# Minibinder mutations against phosphohistidine phosphatase SixA

The target is the bacterial phosphohistidine phosphatase SixA.

Target sequence: MELYLMQHGKALPESEDPVRPLSPEGREEIRLSAKALAKMGLSFDLILCSTKTRAKETAEIVAEETGYPVEKIKEYAEFKPLGPPEEAIKILKEHGDARRVFIAGHLPSLAEIASYLLGGEKKVKVHFEFGGLCRIDTDLTPGEGEIIYLLLPEQLALIAEELVEE

Starting binder sequence: MPNYTAEQLVERAIFGVLEDRAPIERLAREIEASGSKEPDALEDLEILRAAARAVDERAAERRRRQ

Predicted complex (target, then binder):
Amino acid sequence: MELYLMQHGKALPESEDPVRPLSPEGREEIRLSAKALAKMGLSFDLILCSTKTRAKETAEIVAEETGYPVEKIKEYAEFKPLGPPEEAIKILKEHGDARRVFIAGHLPSLAEIASYLLGGEKKVKVHFEFGGLCRIDTDLTPGEGEIIYLLLPEQLALIAEELVEE
Amino acid sequence: MPNYTAEQLVERAIFGVLEDRAPIERLAREIEASGSKEPDALEDLEILRAAARAVDERAAERRRRQ
């Protein structure tokens, strides 16, 4: 399995909207990240997200830019900020035939999933930022995963950049 | 101090950039003072508890190495 982990984009504070959707800045941030994924030639067999609005909206933008049917996105509470990595892996095992799997999630959950797959019980630090991308190749055995790349949102934005002639 | 979200604070605590509980406690007090019972506000309090544990765990690890 090629596992693609993305932290959701910047969201509105609760005081502005209690369901905390993506901010205008967060939407543009994710649009650029998703455009970069498309330019990298990525397509996904499965797009997953948490049940949080900000994660769902992130997954929807990625789906649109990479040609994945938005109605096929699956939401799981196990990808919420405090979801245990063992429970997230159980969900992924239910989709074991999927080759390229994308998850829009949160911290600390994504960091714990990455650490568990890469190091098992040994902690491995993986730096996530809003709209950044971490690729781990894994058969879902803890500690046996291989990190292929970690791209920050600013690096994805450079990939998404179009050359414009005067 | 920048106005970090609960998710940003737990990230900074996990990666050792945040070694002090003060920003965590400040945001927790703000959420509690708001009186919000919205699911996201209650979850943010739990995220902040995770951030505090990460700060404490790293401090204990540093003491074991000394």

All structures and binding changes described here are computational predictions, not experimental observations.

## 1. What do F15M, S36Q and D44P do to the starting binder?

Together they are predicted to be severely damaging, so the starting design stays. Beforehand, F15 in the binder's helix 1 rests against the target's K125, loop residue S36 hydrogen-bonds to the target's E14, and D44 in helix 3 grazes the target's R20. The candidate cannot be placed reliably on the target. Proline may disrupt helix 3, but the three effects cannot be separated.

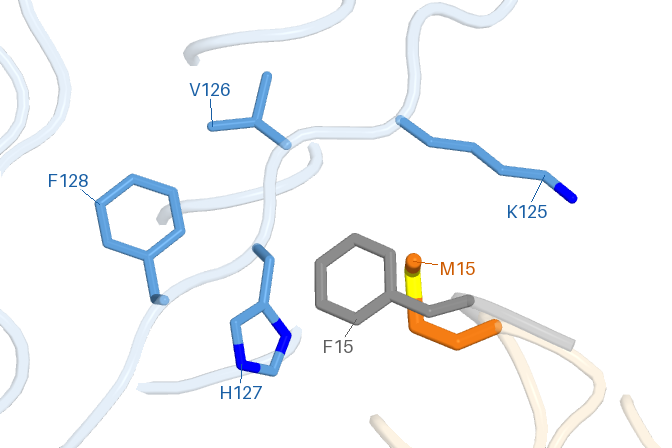
F15M beside target K125, V126, H127 and F128, with the old side chain gray, the new one orange and target residues blue. Each close-up shows one of several predicted models, with close polar atoms joined by dashes; the text counts only contacts that most of the models share.

## 2. How does F15D fare by itself?

It is predicted to be damaging and is set aside. Phenylalanine lies against the target's K125, whereas aspartate yields no dependable bound structure. Although an acid could in principle pair with lysine, the result suggests that this spot prefers a large nonpolar surface, which can cover the hydrocarbon part of the lysine side chain.

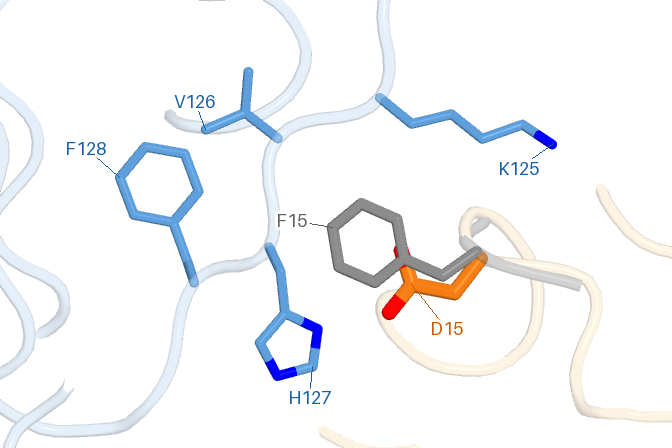
F15D, laid onto the earlier design's pose, near target K125, V126, H127 and F128.

## 3. What is the effect of I47Y?

This mutation is predicted to be highly damaging, and isoleucine stays. From helix 3, I47 nestles against P81 and L82, a hydrophobic patch on a target loop. With tyrosine, the binder's placement becomes uncertain. A longer, rigid side chain with a polar tip probably fits this patch poorly.

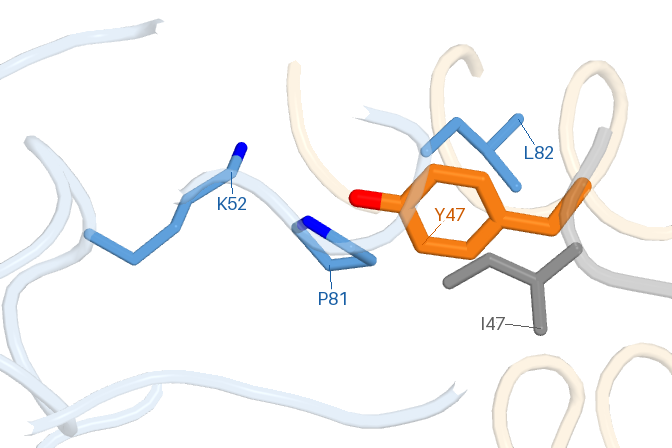
I47Y with target K52, P81 and L82.

## 4. What happens when E38S is paired with D40Q?

The pair is predicted to be advantageous, making this candidate the best design so far. In the binder's loop, E38 lies against the target's E14 and P18, while its replacement S38 hydrogen-bonds to that E14. Exchanging an acid beside another acid for a small hydrogen-bond donor plausibly relieves repulsion.

In helix 3, D40 gives up salt bridges to the target's K52 and R54. Q40 instead hydrogen-bonds to R54 and leans on the target's E14 and R20. Elsewhere, the binder's V17 gains contact with the target's K125. Neither mutation can be credited alone.

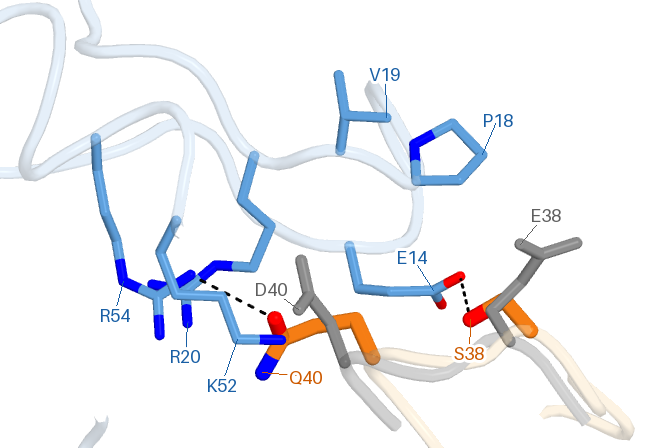
D40Q and E38S among target E14, P18, V19, R20, K52 and R54.

## 5. How does the design respond to A41D?

A41D is predicted to be strongly damaging and is not kept. The small A41 in helix 3 only brushes the target's E14, and the aspartate version has no trustworthy bound arrangement. A likely reason is that it brings extra bulk and negative charge next to that glutamate.

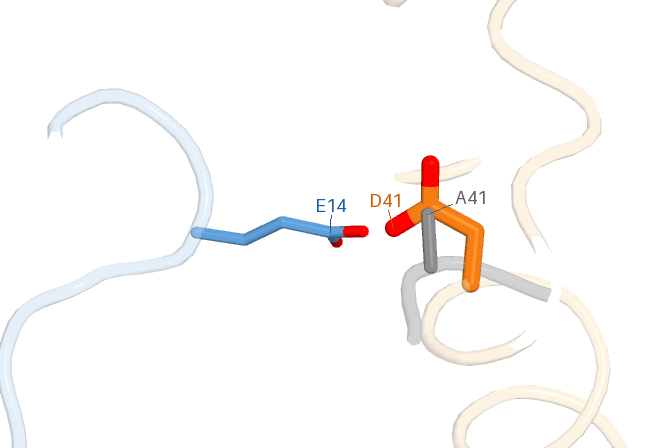
A41D next to target E14.

## 6. What does E11S change?

This one is predicted to be highly advantageous, and the candidate becomes the best design so far. Glutamate and serine at this helix 1 position both sit against the target's L107 and P108, while the binder's V17 loses its packing with the target's K125. The contacts alone do not explain the gain. One inference is that a small neutral residue costs less to bury against these nonpolar side chains than a carboxylate, which must shed tightly held water.

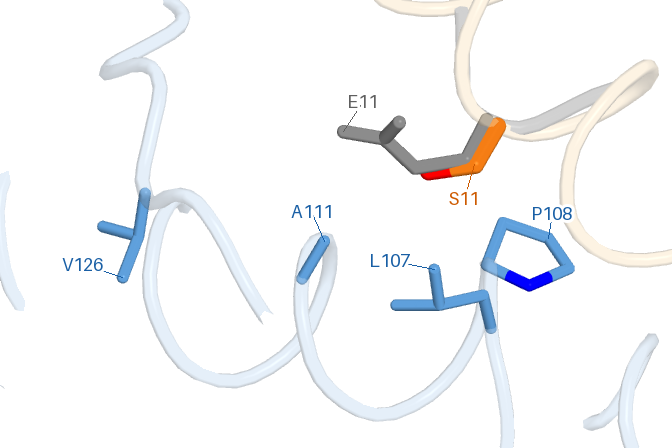
E11S with target L107, P108, A111 and V126.

## 7. What comes of combining V10G, Q40D and A54S?

The combination is predicted to be advantageous, and all three mutations pass into the best design so far. Q40 hydrogen-bonds to the target's K52 and R54; the restored D40 forms salt bridges with both, keeping contact with the target's R20 but not E14. In helix 1, G10 retains only a trace of valine's contact with the target's P108. Position 54 in the binder's helix 3 has no consistent target contact with either residue.

The binder's F15 and E43 also pick up contacts with the target's V124 and P81, respectively. Charge pairing at D40 may contribute, but its share is not isolated.

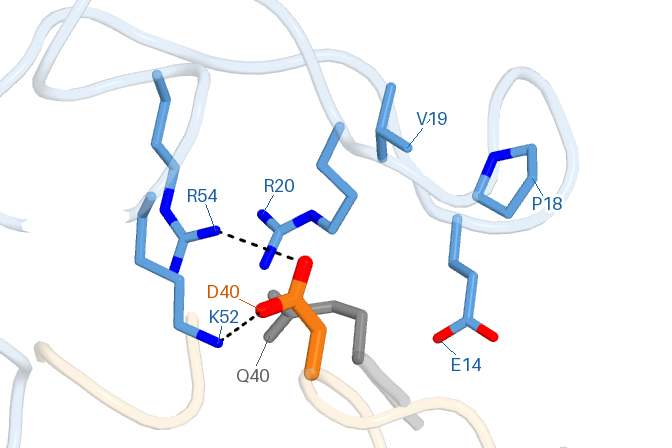
Q40D among target E14, P18, V19, R20, K52 and R54.

## 8. How do E7Y, F15Y and A41N fare together?

They are predicted to be severely damaging, and none is retained. In the best design so far, E7 of helix 1 hydrogen-bonds to the target's H8 and H106, forms a salt bridge with its R54, and lies against its P81, H106 and L107. The binder's F15 covers the target's A111, E112, S115 and K123 through K125, while A41 skims the target's E14.

No reliable complex emerges for the candidate. Losing the E7 carboxylate would plausibly undo that polar network, though the other mutations may also matter.

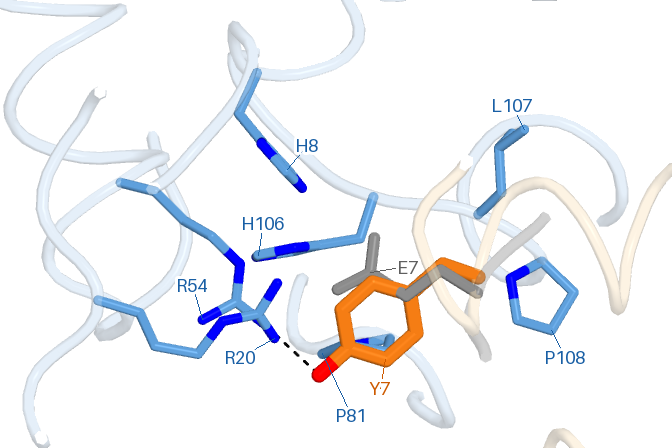
E7Y surrounded by target H8, R20, R54, P81, H106, L107 and P108.

## 9. What follows from V17L, S38G and D40E?

This set is predicted to be very damaging and is dropped. Loop residue 17 stays at the fringe of the target's K125, and G38 lacks serine's hydrogen bond to the target's E14. E40 preserves the salt bridges to the target's K52 and R54, and both it and A41 gain backbone hydrogen bonds with that E14.

In helix 1, E7 gains a hydrogen bond to the backbone of the target's L107, and I14 meets the target's E112. However, Q8 leaves the target's F130 and F15 leaves E112. These mixed changes identify no single cause, though a more flexible loop and a longer acid could shift the binder's seating.

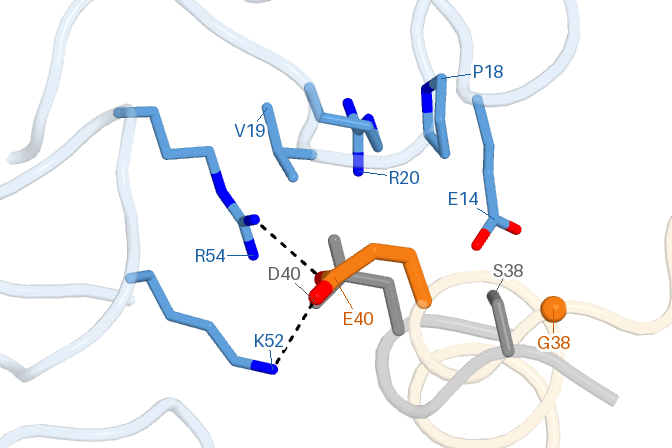
D40E and S38G with target E14, P18, V19, R20, K52 and R54.

## 10. What does V17E do?

V17E is predicted to be strongly damaging, so valine remains. Either side chain makes only glancing contact with the target's K125, and glutamate forms no salt bridge to it. The binder's F15 loses contact with the target's E112, which may reflect a disturbance spreading from the loop, but the contacts do not account for so large an effect.

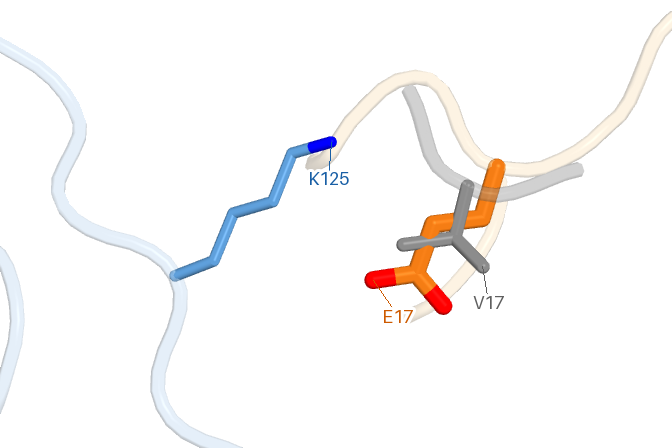
V17E near target K125.

## 11. What is the result of F15S with I47L?

The two are predicted to be highly damaging, leaving the best design so far unchanged. Where F15 spreads across the target's A111, E112, S115 and K123 through K125, serine scarcely reaches K123 and K125. At binder position 47, leucine keeps the target's L82 but trades P81 for P108. The loss of the broad aromatic contact looks the likelier cause, although this candidate alone cannot establish that.

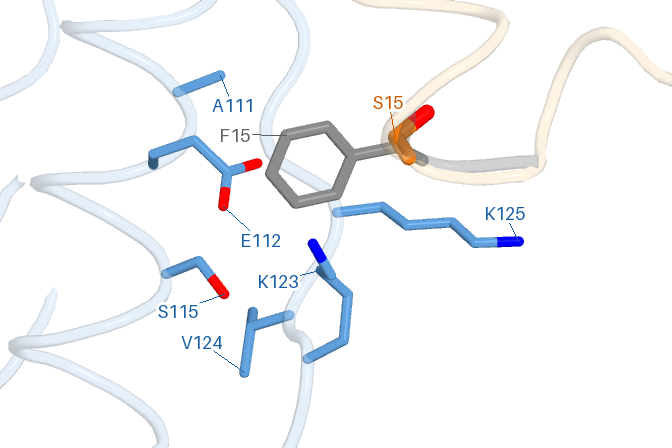
F15S facing target A111, E112, S115, K123, V124 and K125.

## 12. How do E7W and Q8M affect the design?

This pairing is predicted to be severely damaging and is not carried forward. It replaces both the glutamate that engages the target's H8, H106 and R54 and the glutamine resting on the target's F130. The resulting complex is too uncertain to assign new contacts. Bulky tryptophan seems a poor substitute for an acid in that polar site, but a contribution from Q8M remains possible.

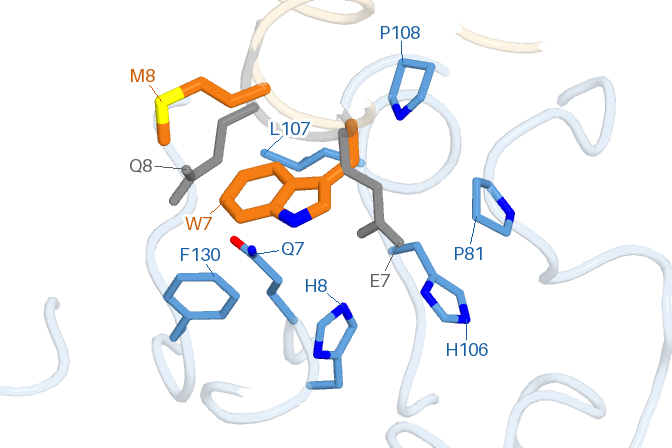
E7W and Q8M with target Q7, H8, P81, H106, L107, P108 and F130.

## 13. What about D44H together with E46L?

These helix 3 mutations are predicted to be very damaging as a pair, and both are discarded. D44 originally lies just within reach of the target's R20, and E46 rests on the target's L82. Leucine might seem a natural partner for L82, yet the candidate finds no convincing placement. Removing two acids may weaken attraction to the target's basic residues, but the contacts leave the cause open.

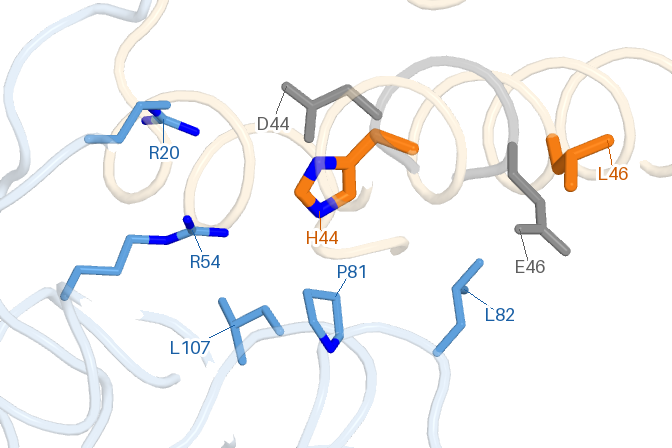
E46L and D44H, laid onto the earlier design's pose, with target R20, R54, P81, L82 and L107.

## 14. How does I47L behave alone?

It is predicted to be tolerated, with essentially no change, so the best design so far keeps isoleucine. Leucine maintains contact with the target's L82 and reaches P108 in place of P81. Meanwhile, the binder's E43 leaves that P81 and gains a salt bridge with the target's K80. The patch apparently accepts either aliphatic shape, which points to F15S as the main problem in candidate 11.

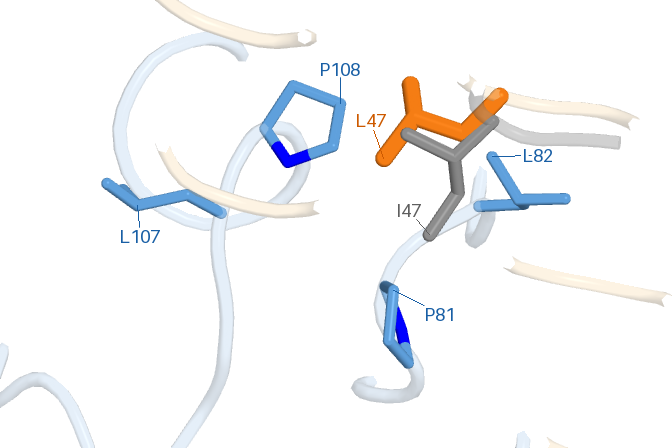
I47L beside target P81, L82, L107 and P108.

## 15. Where do Q8Y and A41R leave the design?

The pair is predicted to be damaging and is not adopted. Q8 lies against the target's F130, whereas Y8 merely grazes the target's L107. R41 makes fuller contact with the target's E14 than alanine does, but forms no salt bridge despite the opposite charges. Either the lost F130 contact or the added bulk at position 41 could be responsible.

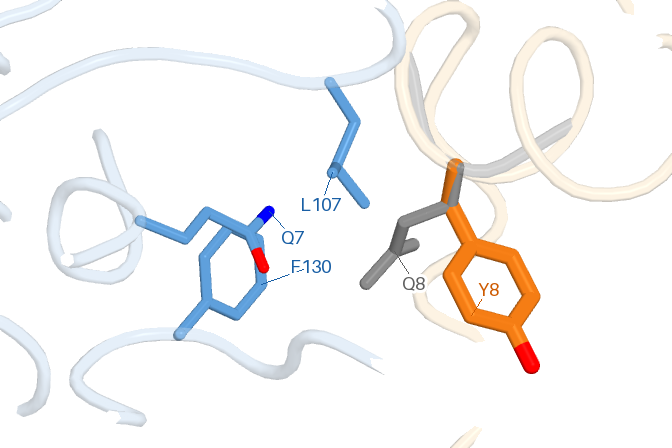
Q8Y with target Q7, L107 and F130.

## 16. What happens with E7K and E43D?

Jointly they are predicted to be strongly damaging, and neither is kept. E7 normally engages the target's H8, H106 and R54, while E43 in helix 3 pairs with the target's K52 and touches its P81. The candidate has no well-defined binding position. Lysine probably meets repulsion from R54, and the shorter aspartate may reach K52 less easily, but neither effect is tested separately.

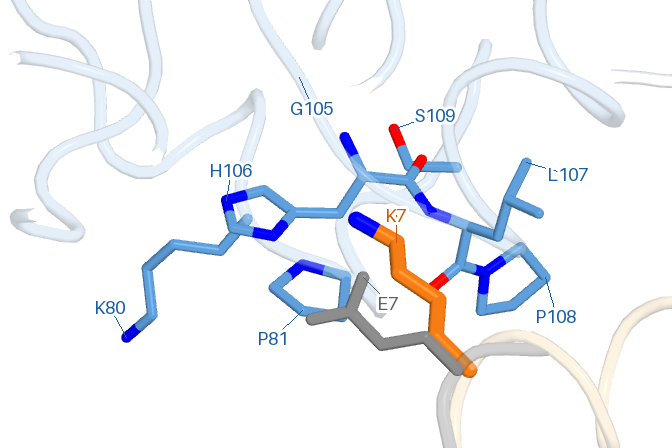
E7K, laid onto the earlier design's pose, near target K80, P81, H106, L107 and P108.

## Which design ranks highest overall?

Candidate 7 does, with predicted binding far better than that of the starting design. It carries V10G, E11S, E38S and A54S, and position 40 is back to its original aspartate. Its interface is modelled with confidence.

Final binder sequence: MPNYTAEQLGSRAIFGVLEDRAPIERLAREIEASGSKSPDALEDLEILRAAARSVDERAAERRRRQ

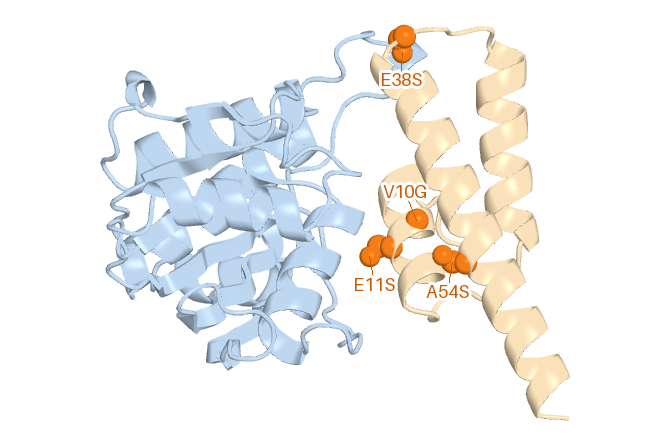
The whole final complex, with the target pale blue, the binder pale orange and side chains that differ from the start as orange spheres.

## What does this target want from a binder?

The predictions favor acids facing the target's histidines and basic residues: binder E7 at target H8, H106 and R54, binder D40 at target K52 and R54, and binder E43 at target K52. Every candidate replacing E7 fares much worse, although each also carries other mutations.

They also favor nonpolar packing, with phenylalanine at binder position 15 across the target surface around A111 and K125, and isoleucine or leucine at position 47 against target L82. Binder Q8, I14 and E46 add contacts with target F130, P108 and L82, respectively. Small neutral serine suits position 11 beside target L107 and P108, and the best design uses serines at 36 and 38 to hydrogen-bond to target E14.

The predictions argue against acids at binder positions 11, 15, 17 and 41, against shrinking F15 to serine, and against tyrosine at 47. A nearby lysine is not reason enough to add an acid, since neither one introduced beside target K125 improves predicted binding.